Engineer: The target is a transposase zinc-ribbon domain-containing protein from Desulfovibrionaceae.

Target sequence: MWGSSSWKRSAQTTIPCKECKKPLTVKRSCQHVYMECSHCGKKSDIAAYLREMDDALEAFMEGVYCDRV

Starting nanobody, numbered sequentially along the chain: QVQLQESGGGLVQPGGSLRLSCAASGFTLSNYIMSWVRQAPGEGREWVSDIISPRSLRFYADSVKGRFTIARDNVKNTLYLLMDSLKSDDTAVYYCARADEYSFPGAIDRYAHWGQGTQVTVSS

Computed backbone of the complex, before any changes:
Amino acid sequence: MWGSSSWKRSAQTTIPCKECKKPLTVKRSCQHVYMECSHCGKKSDIAAYLREMDDALEAFMEGVYCDRV
Amino acid sequence: QVQLQESGGGLVQPGGSLRLSCAASGFTLSNYIMSWVRQAPGEGREWVSDIISPRSLRFYADSVKGRFTIARDNVKNTLYLLMDSLKSDDTAVYYCARADEYSFPGAIDRYAHWGQGTQVTVSS
């Protein structure tokens, strides 16, 4: 089956950084999914942003589970 | 103090259904990633399902997709696993668990809090 895009390692969200309020990027590594502020450089586990989840983070997480399980 | 208590297991015939419950106390389920994990005799623990709150994103292992449903009741602070079309391979102790940080499914060390488990046995 053909996919239109490869598995993504990052996606831009609208979720504001708790420090600088700029939008966070969600990223994945080999074992973790985390939020990164491109302005501050701070990384946080997605568990810290569950209540702020937007459509971009939701779609990213669906890709994570599709690829790993 | 965080506590998780599973119930609802039992003996069922192949093709049967069960609903497992996990009563949570000491925390609010809707603030966390909650999981069902099972362990068959002589086997390692196998991830079954996650629910990611509050959007209620639900994910399942391939072995149970289409047959199992994870759900929660925020009023009762209770997590459920609705199991349909049960097979002998589903025989296991079923645990609910709380993930305090996200790791990929199958990483057992992501769970700091576990219930004591409930036995599900599927046999004729």

Analyst: All structures and binding outcomes here are computed rather than measured.

Engineer: Does mutating the binder's Ile33 to Trp and Phe59 to Ile weaken or strengthen its association with the target?

Analyst: It is predicted to weaken it greatly. Originally, Ile33 in CDR1 rests on target Leu50, and Phe59 in CDR2 lies against target Glu62 and Tyr65. The variant has no reliable bound structure, so neither mutation can be singled out.

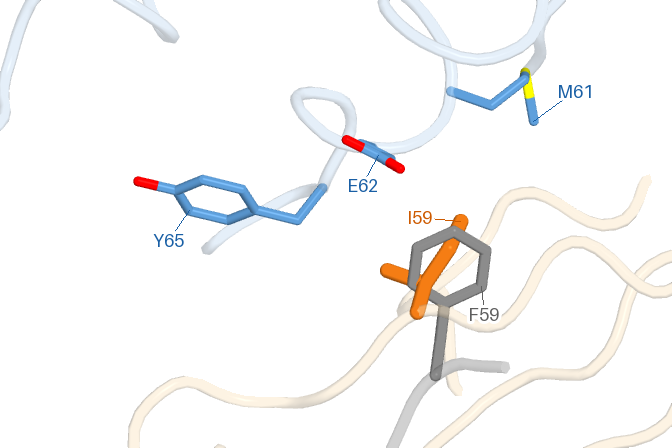
Binder Phe59 to Ile, with the old side chain gray, the new one orange, and target Met61, Glu62 and Tyr65 blue. In every panel, a dashed line is a polar contact in that particular model; a bond that most other predictions lack is treated as absent in the text.

Engineer: Do Asn31 to Ser and Arg55 to His in the binder make the association less stable?

Analyst: Yes, the modelled association becomes less stable. Asn31 in CDR1 normally hydrogen-bonds to target Arg51, while Arg55 in CDR2 forms salt bridges with target Asp55 and Glu58. Shorter side chains may not reach these partners, though the variant's placement is uncertain.

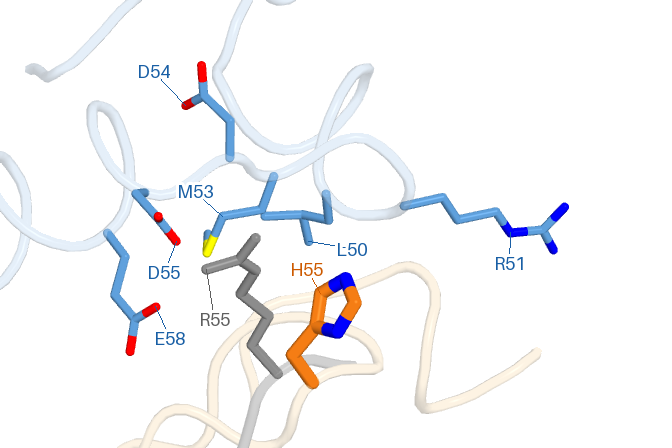
Binder Arg55 to His, with target Met53, Asp54, Asp55 and Glu58.

Engineer: With Ile52 to Val and Phe59 to Val, is the nanobody a stronger or weaker binder than the starting design?

Analyst: A far weaker one, by prediction. Both original CDR2 residues lean on target Tyr65. Trimming them may leave that ring poorly covered, but there is no dependable model of the complex to show it.

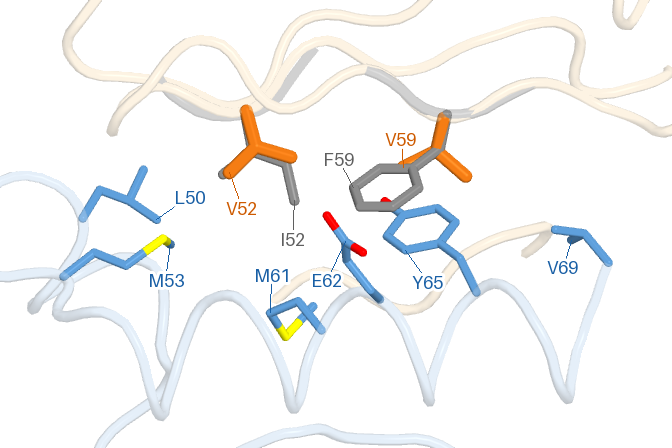
Binder Ile52 to Val and Phe59 to Val, laid onto the earlier design's pose, with target Leu50, Glu62 and Tyr65.

Engineer: Does the binder hold the target more tightly with Arg55 to Trp alone?

Analyst: No, predicted binding is weaker. Besides its salt bridges, arginine donates a hydrogen bond to the backbone of target Met53. The variant cannot be placed with confidence, but an uncharged ring probably suits this acidic patch less well.

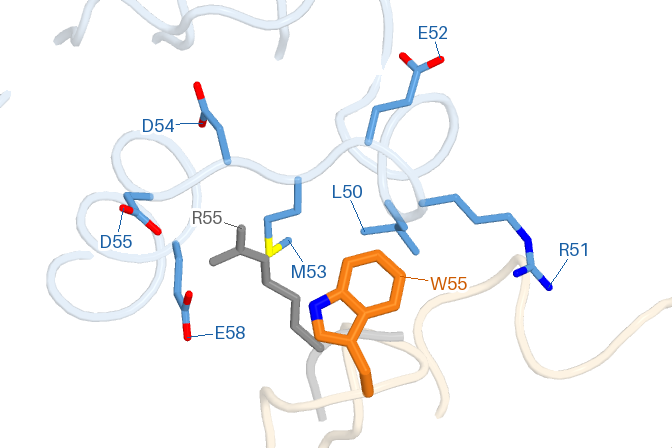
Binder Arg55 to Trp, with target Met53, Asp54, Asp55 and Glu58.

Engineer: Does Ser103 to Ile in CDR3 improve the binder's affinity?

Analyst: Yes, predicted affinity improves. Serine only grazes target Gln31 and His32, whereas isoleucine settles against both, probably burying more surface with its larger, nonpolar side chain. This variant becomes the current lead.

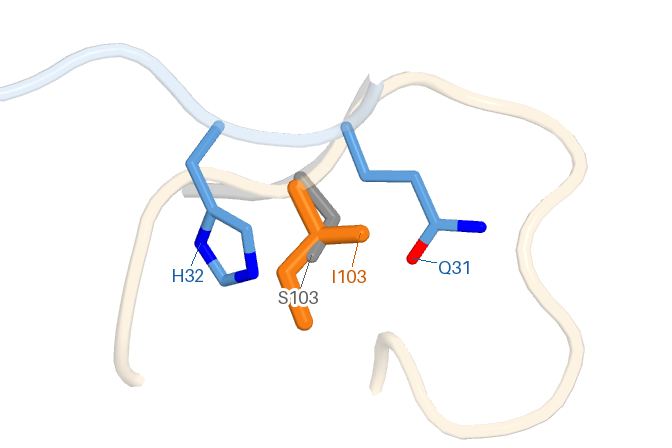
Binder Ser103 to Ile, with target Gln31 and His32.

Engineer: Does adding Ser53 to Gly and Phe104 to Leu to that lead weaken or strengthen the association?

Analyst: It strengthens the computed association, and both mutations carry forward. Leu104 in CDR3 keeps the backbone hydrogen bond with target Gln31 but gives up phenylalanine's contacts with target Arg28 and Val64. Position 53 in CDR2 skims target Leu50 either way. Nearby, binder Asn31 gains packing against target Arg51, and binder Ile52 against target Leu50. Glycine may let the loop settle closer, although the two mutations' effects cannot be separated.

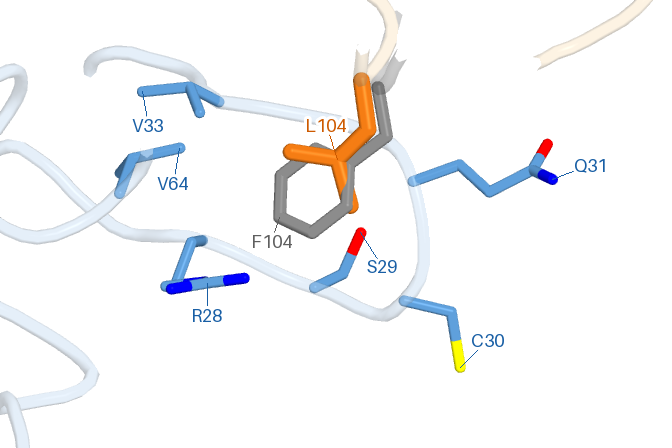
Binder Phe104 to Leu, with target Arg28, Gln31 and Val64.

Engineer: Does Pro54 to Lys in the binder's CDR2 make the complex less stable?

Analyst: Yes, it is predicted to be much less stable. Proline fits against target Leu50 and Arg51. Lysine loses that fit and puts a positive charge beside the arginine, so repulsion is a likely cause, perhaps alongside the loss of proline's rigidity.

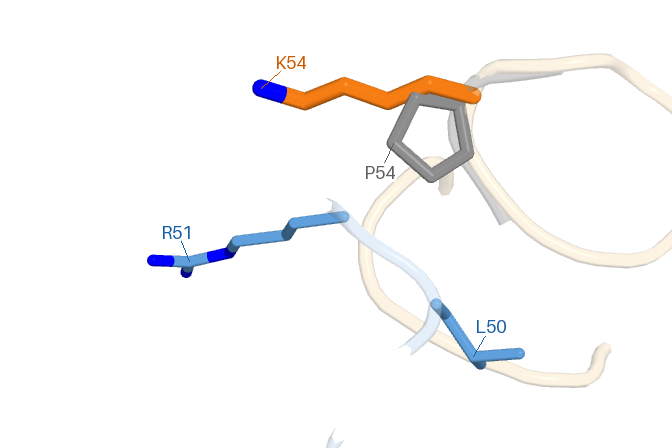
Binder Pro54 to Lys, with target Leu50 and Arg51.

Engineer: Which describes the nanobody with Ile33 to Glu and Glu101 to Gln: stronger than the current lead, or weaker?

Analyst: Much weaker in the predictions. Ile33 lightly brushes target Ala47 and Leu50, while Glu33 hydrogen-bonds to target Tyr65. In CDR3, Gln101 removes a like-charge pairing with target Asp45 but also loses the packing there. Burying a charge at position 33 may cost more than its hydrogen bond repays, though neither mutation is isolated.

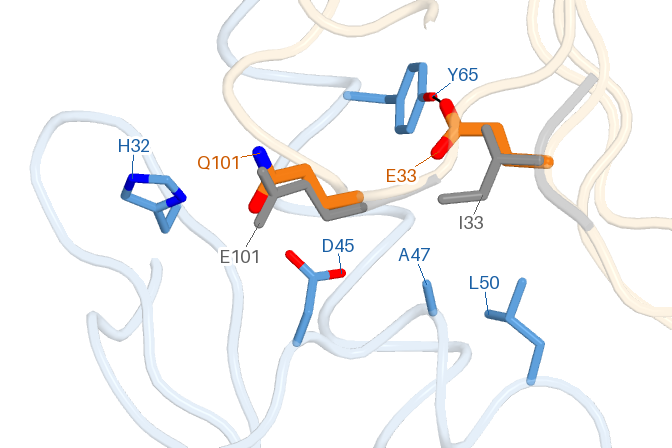
Binder Glu101 to Gln and Ile33 to Glu, with target Asp45, Ala47, Leu50 and Tyr65.

Engineer: With Glu101 to Tyr and Tyr102 to Phe in CDR3, does the nanobody bind more tightly than the current lead?

Analyst: Yes, it is expected to bind more tightly, and it becomes the current lead. Tyr101 lies against target Asp45 without glutamate's negative charge. Phe102 loses hydrogen bonds to target His32 and Tyr65 but keeps its backbone bond to target Asp45 and its seat among target Val33, Ile46, Met61, Val64 and Tyr65. Relief of repulsion, a better match to that largely nonpolar pocket, or both could explain the gain.

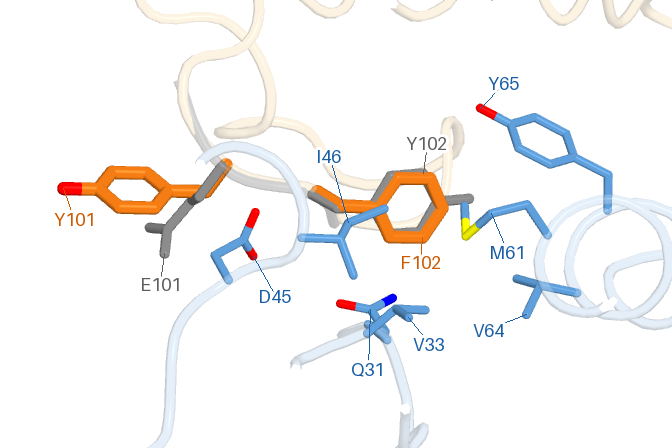
Binder Tyr102 to Phe and Glu101 to Tyr, with target Val33, Asp45, Ile46, Met61, Val64 and Tyr65.

Engineer: Can you tell me whether Leu57 to Ile with Phe102 to Tyr improves the binder's affinity?

Analyst: No, computed affinity drops. In CDR2, Ile57 retains leucine's contacts with target Met53 and Glu58 but misses Met61, and binder Ile52 slips off target Leu50. Tyr102 makes the same contacts as phenylalanine. The cost may come from altered branching at 57 or from burying a hydroxyl at 102.

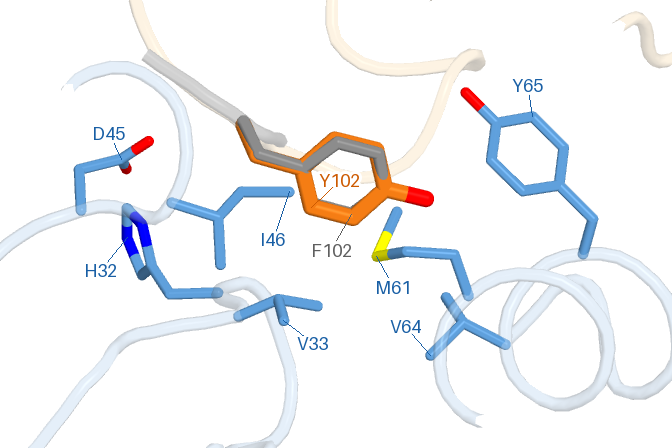
Binder Phe102 to Tyr, with target Val33, Ile46, Met61, Val64 and Tyr65.

Engineer: Do the binder mutations Tyr32 to Met and Pro54 to Asp weaken or strengthen the association?

Analyst: They weaken it, as modelled. Position 32 in CDR1 hardly reaches target Leu50 before or after. Asp54 stays against target Arg51 and trades proline's packing on Leu50 for a backbone hydrogen bond, while binder Ile33 gains contact with that leucine. These contacts don't readily explain the decline.

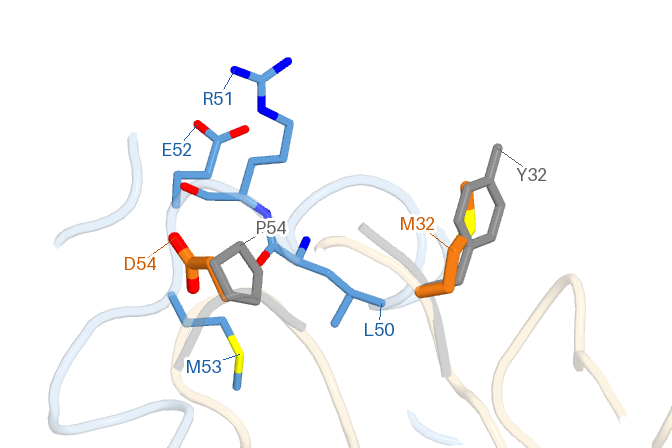
Binder Pro54 to Asp and Tyr32 to Met, with target Leu50 and Arg51.

Engineer: Is the association less stable with Leu57 to Asn and Phe102 to His in the binder?

Analyst: Yes, predicted stability falls sharply. Asn57 hydrogen-bonds to target Glu58 but leaves target Met53 and Met61. His102 abandons the nonpolar pocket contacts, lying against target His32 and Asp45 and hydrogen-bonding to Asp45 and the Val33 backbone. Binder Ile52, Tyr101 and Ile103 also lose contacts. The new polar bonds apparently cannot replace so much hydrophobic burial.

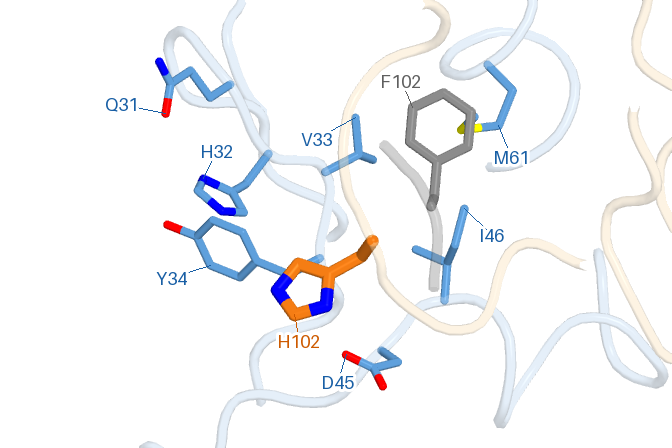
Binder Phe102 to His, with target His32, Val33, Asp45, Ile46 and Met61.

Engineer: Do Ile33 to Phe and Phe102 to Val make the current lead a stronger binder or a weaker one?

Analyst: A far weaker one, according to the predictions. Val102 contacts target Val33, Ile46 and Ala47 but falls short of Met61, Val64 and Tyr65. Phe33, like isoleucine, makes only glancing contact. Binder Arg110 also loses its hydrogen bond to target Tyr65, and binder Ile103 its contact with target His32. An underfilled pocket is plausible, though extra bulk at 33 may contribute.

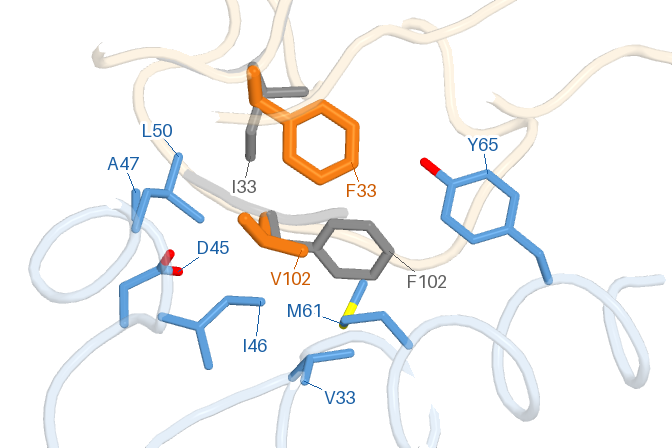
Binder Phe102 to Val and Ile33 to Phe, with target Val33, Ile46, Leu50, Met61 and Tyr65.

Engineer: Does the nanobody bind more tightly with Leu57 to Ile and Leu104 to Phe?

Analyst: No, modelled binding is weaker. Here Ile57 keeps all of leucine's partners. Phe104 retains the backbone bond to target Gln31 and adds target Val64 and Arg68, while binder Phe59 picks up target Met61. The contacts leave the loss unexplained. Both variants containing Ile57 fare worse, but each also carries another mutation.

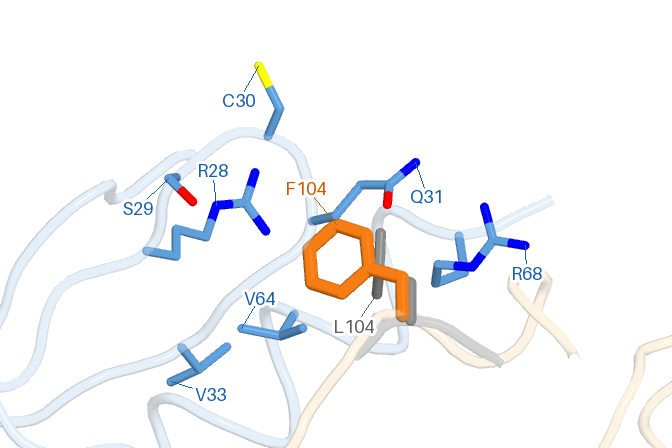
Binder Leu104 to Phe, with target Gln31, Val64 and Arg68.

Engineer: Does Arg55 to Met improve this binder's affinity?

Analyst: No, predicted affinity drops. Methionine merely brushes target Glu58, losing the salt bridges to target Asp55 and Glu58 and the hydrogen bond to the target's Met53 backbone. A long, flexible side chain seems insufficient without arginine's charged, hydrogen-bonding tip.

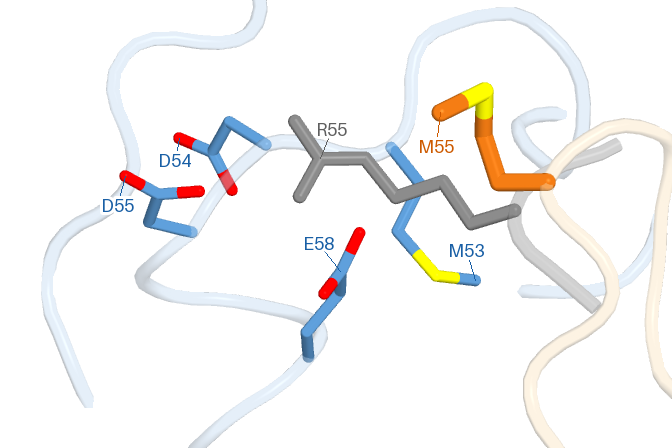
Binder Arg55 to Met, with target Met53, Asp54, Asp55 and Glu58.

Engineer: Do Tyr101 to Arg and Leu104 to Val in the binder weaken or strengthen the association?

Analyst: Neither; predicted binding is about the same, and the current lead stays. Arg101 rests on target Asp45 as tyrosine does, with no salt bridge despite the opposite charges. Val104 preserves the packing and backbone bond with target Gln31, while binder Pro105 shifts from target Tyr65 to Val69. Both mutated positions appear to allow some variety.

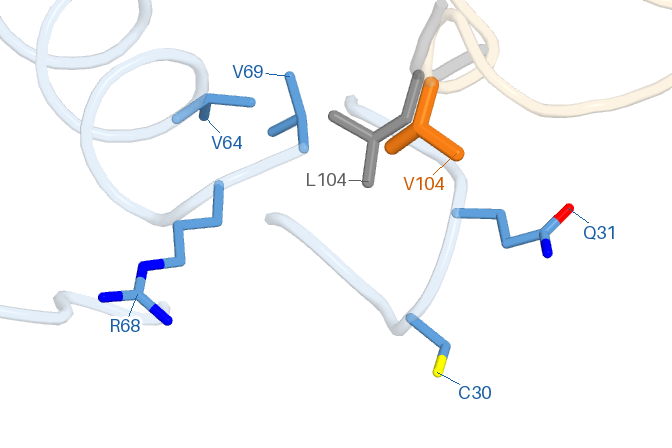
Binder Leu104 to Val, with target Gln31, Val64, Arg68 and Val69.

Engineer: Do Pro54 to Lys and Ser56 to Asn in the binder's CDR2 destabilize the association?

Analyst: Yes, the computed association is far less stable. Lysine again replaces proline's packing with a positive charge near target Arg51. Position 56 has no lasting target contact in either form. Lysine is the likelier cause, since it produces a large loss by itself in an earlier lead.

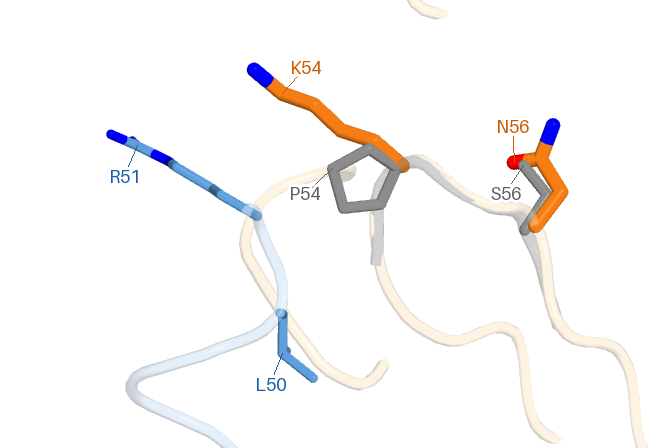
Binder Pro54 to Lys and Ser56 to Asn, with target Leu50 and Arg51.

Engineer: Is the nanobody with Arg55 to Ser and Ile103 to Val stronger or weaker than the current lead?

Analyst: It is predicted to be a weaker binder. Ser55 loses arginine's salt bridges and hydrogen bond, and Val103 scarcely reaches target Gln31 and His32, where isoleucine sits snugly. Binder Leu57 also loses target Met53. Both shortenings probably contribute, given the single mutations at these positions.

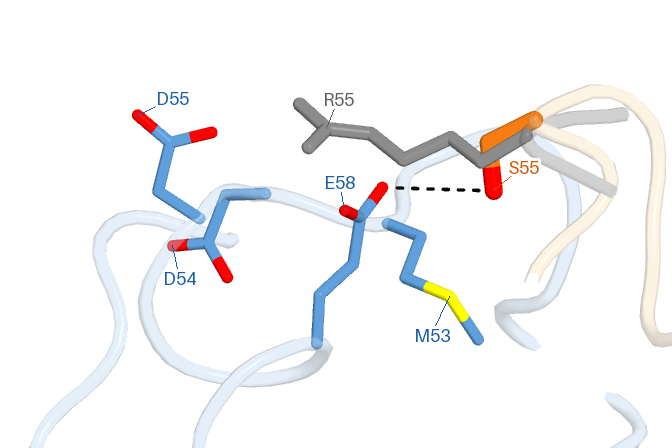
Binder Arg55 to Ser, with target Met53, Asp54, Asp55 and Glu58.

Engineer: Does the Phe59 to Lys variant of the binder hold the target more tightly?

Analyst: No, predicted binding is much weaker. Phenylalanine lies against target Glu62 and Tyr65, and lysine forms a salt bridge with the former while still touching the latter. However, binder Leu57 loses target Met53 and Glu58, and binder Arg110 no longer hydrogen-bonds to target Tyr65. The ring seems to support the surrounding interface in a way the salt bridge cannot.

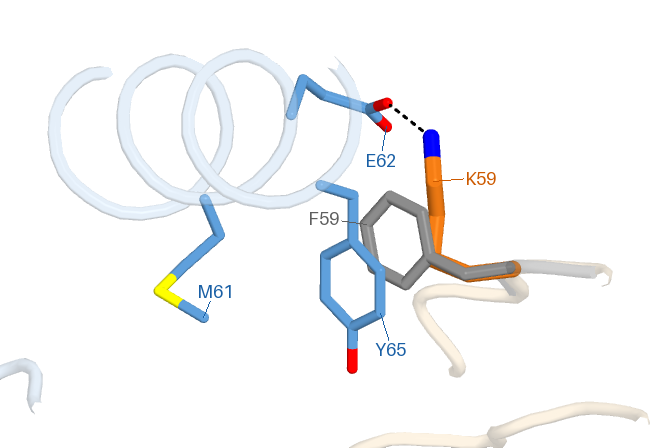
Binder Phe59 to Lys, with target Met61, Glu62 and Tyr65.

Engineer: Which design is best overall?

Analyst: The nanobody carrying Ser53 to Gly, Glu101 to Tyr, Tyr102 to Phe, Ser103 to Ile and Phe104 to Leu. It is predicted to bind far better than the start, with a confidently modelled interface.

Final sequence: QVQLQESGGGLVQPGGSLRLSCAASGFTLSNYIMSWVRQAPGEGREWVSDIIGPRSLRFYADSVKGRFTIARDNVKNTLYLLMDSLKSDDTAVYYCARADYFILPGAIDRYAHWGQGTQVTVSS

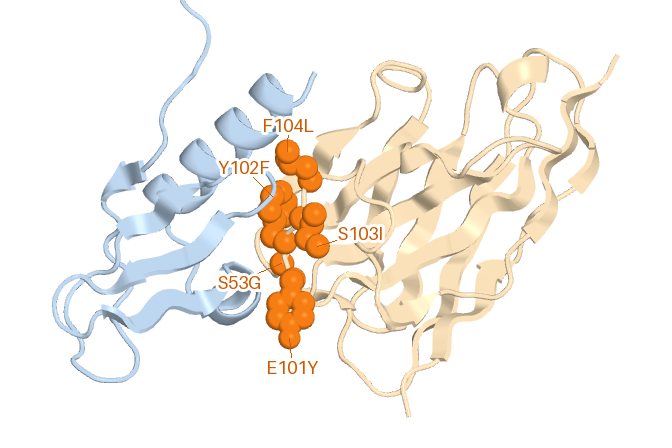
The whole final complex, with the target pale blue, the binder pale orange, and side chains that differ from the start as orange spheres.

Engineer: What does this target want from a binder?

Analyst: In CDR3, the predictions favor phenylalanine at 102, filling the pocket of target Val33, Ile46, Met61, Val64 and Tyr65, and isoleucine at 103 against target Gln31 and His32. They favor tyrosine or arginine at 101 beside target Asp45, and leucine or valine at 104, whose backbone pairs with target Gln31. The evidence for 101, 102 and 104 comes only from paired mutations.

In CDR2, they favor Pro54 against target Leu50 and Arg51, Arg55 bridging target Asp55 and Glu58, Leu57 over target Met53 and Met61, and an aromatic Phe59. That ring joins binder Trp47, Ile52 and Pro105 around target Tyr65, which also hydrogen-bonds with binder Asp50 and Arg110.

They disfavor lysine at binder positions 54 and 59 and the loss of Arg55. With less certainty, they also argue against bulky or acidic residues at 33, smaller aliphatic ones at 59, and small or polar ones at 102. A new hydrogen bond or salt bridge is not expected to pay here if it costs nonpolar packing.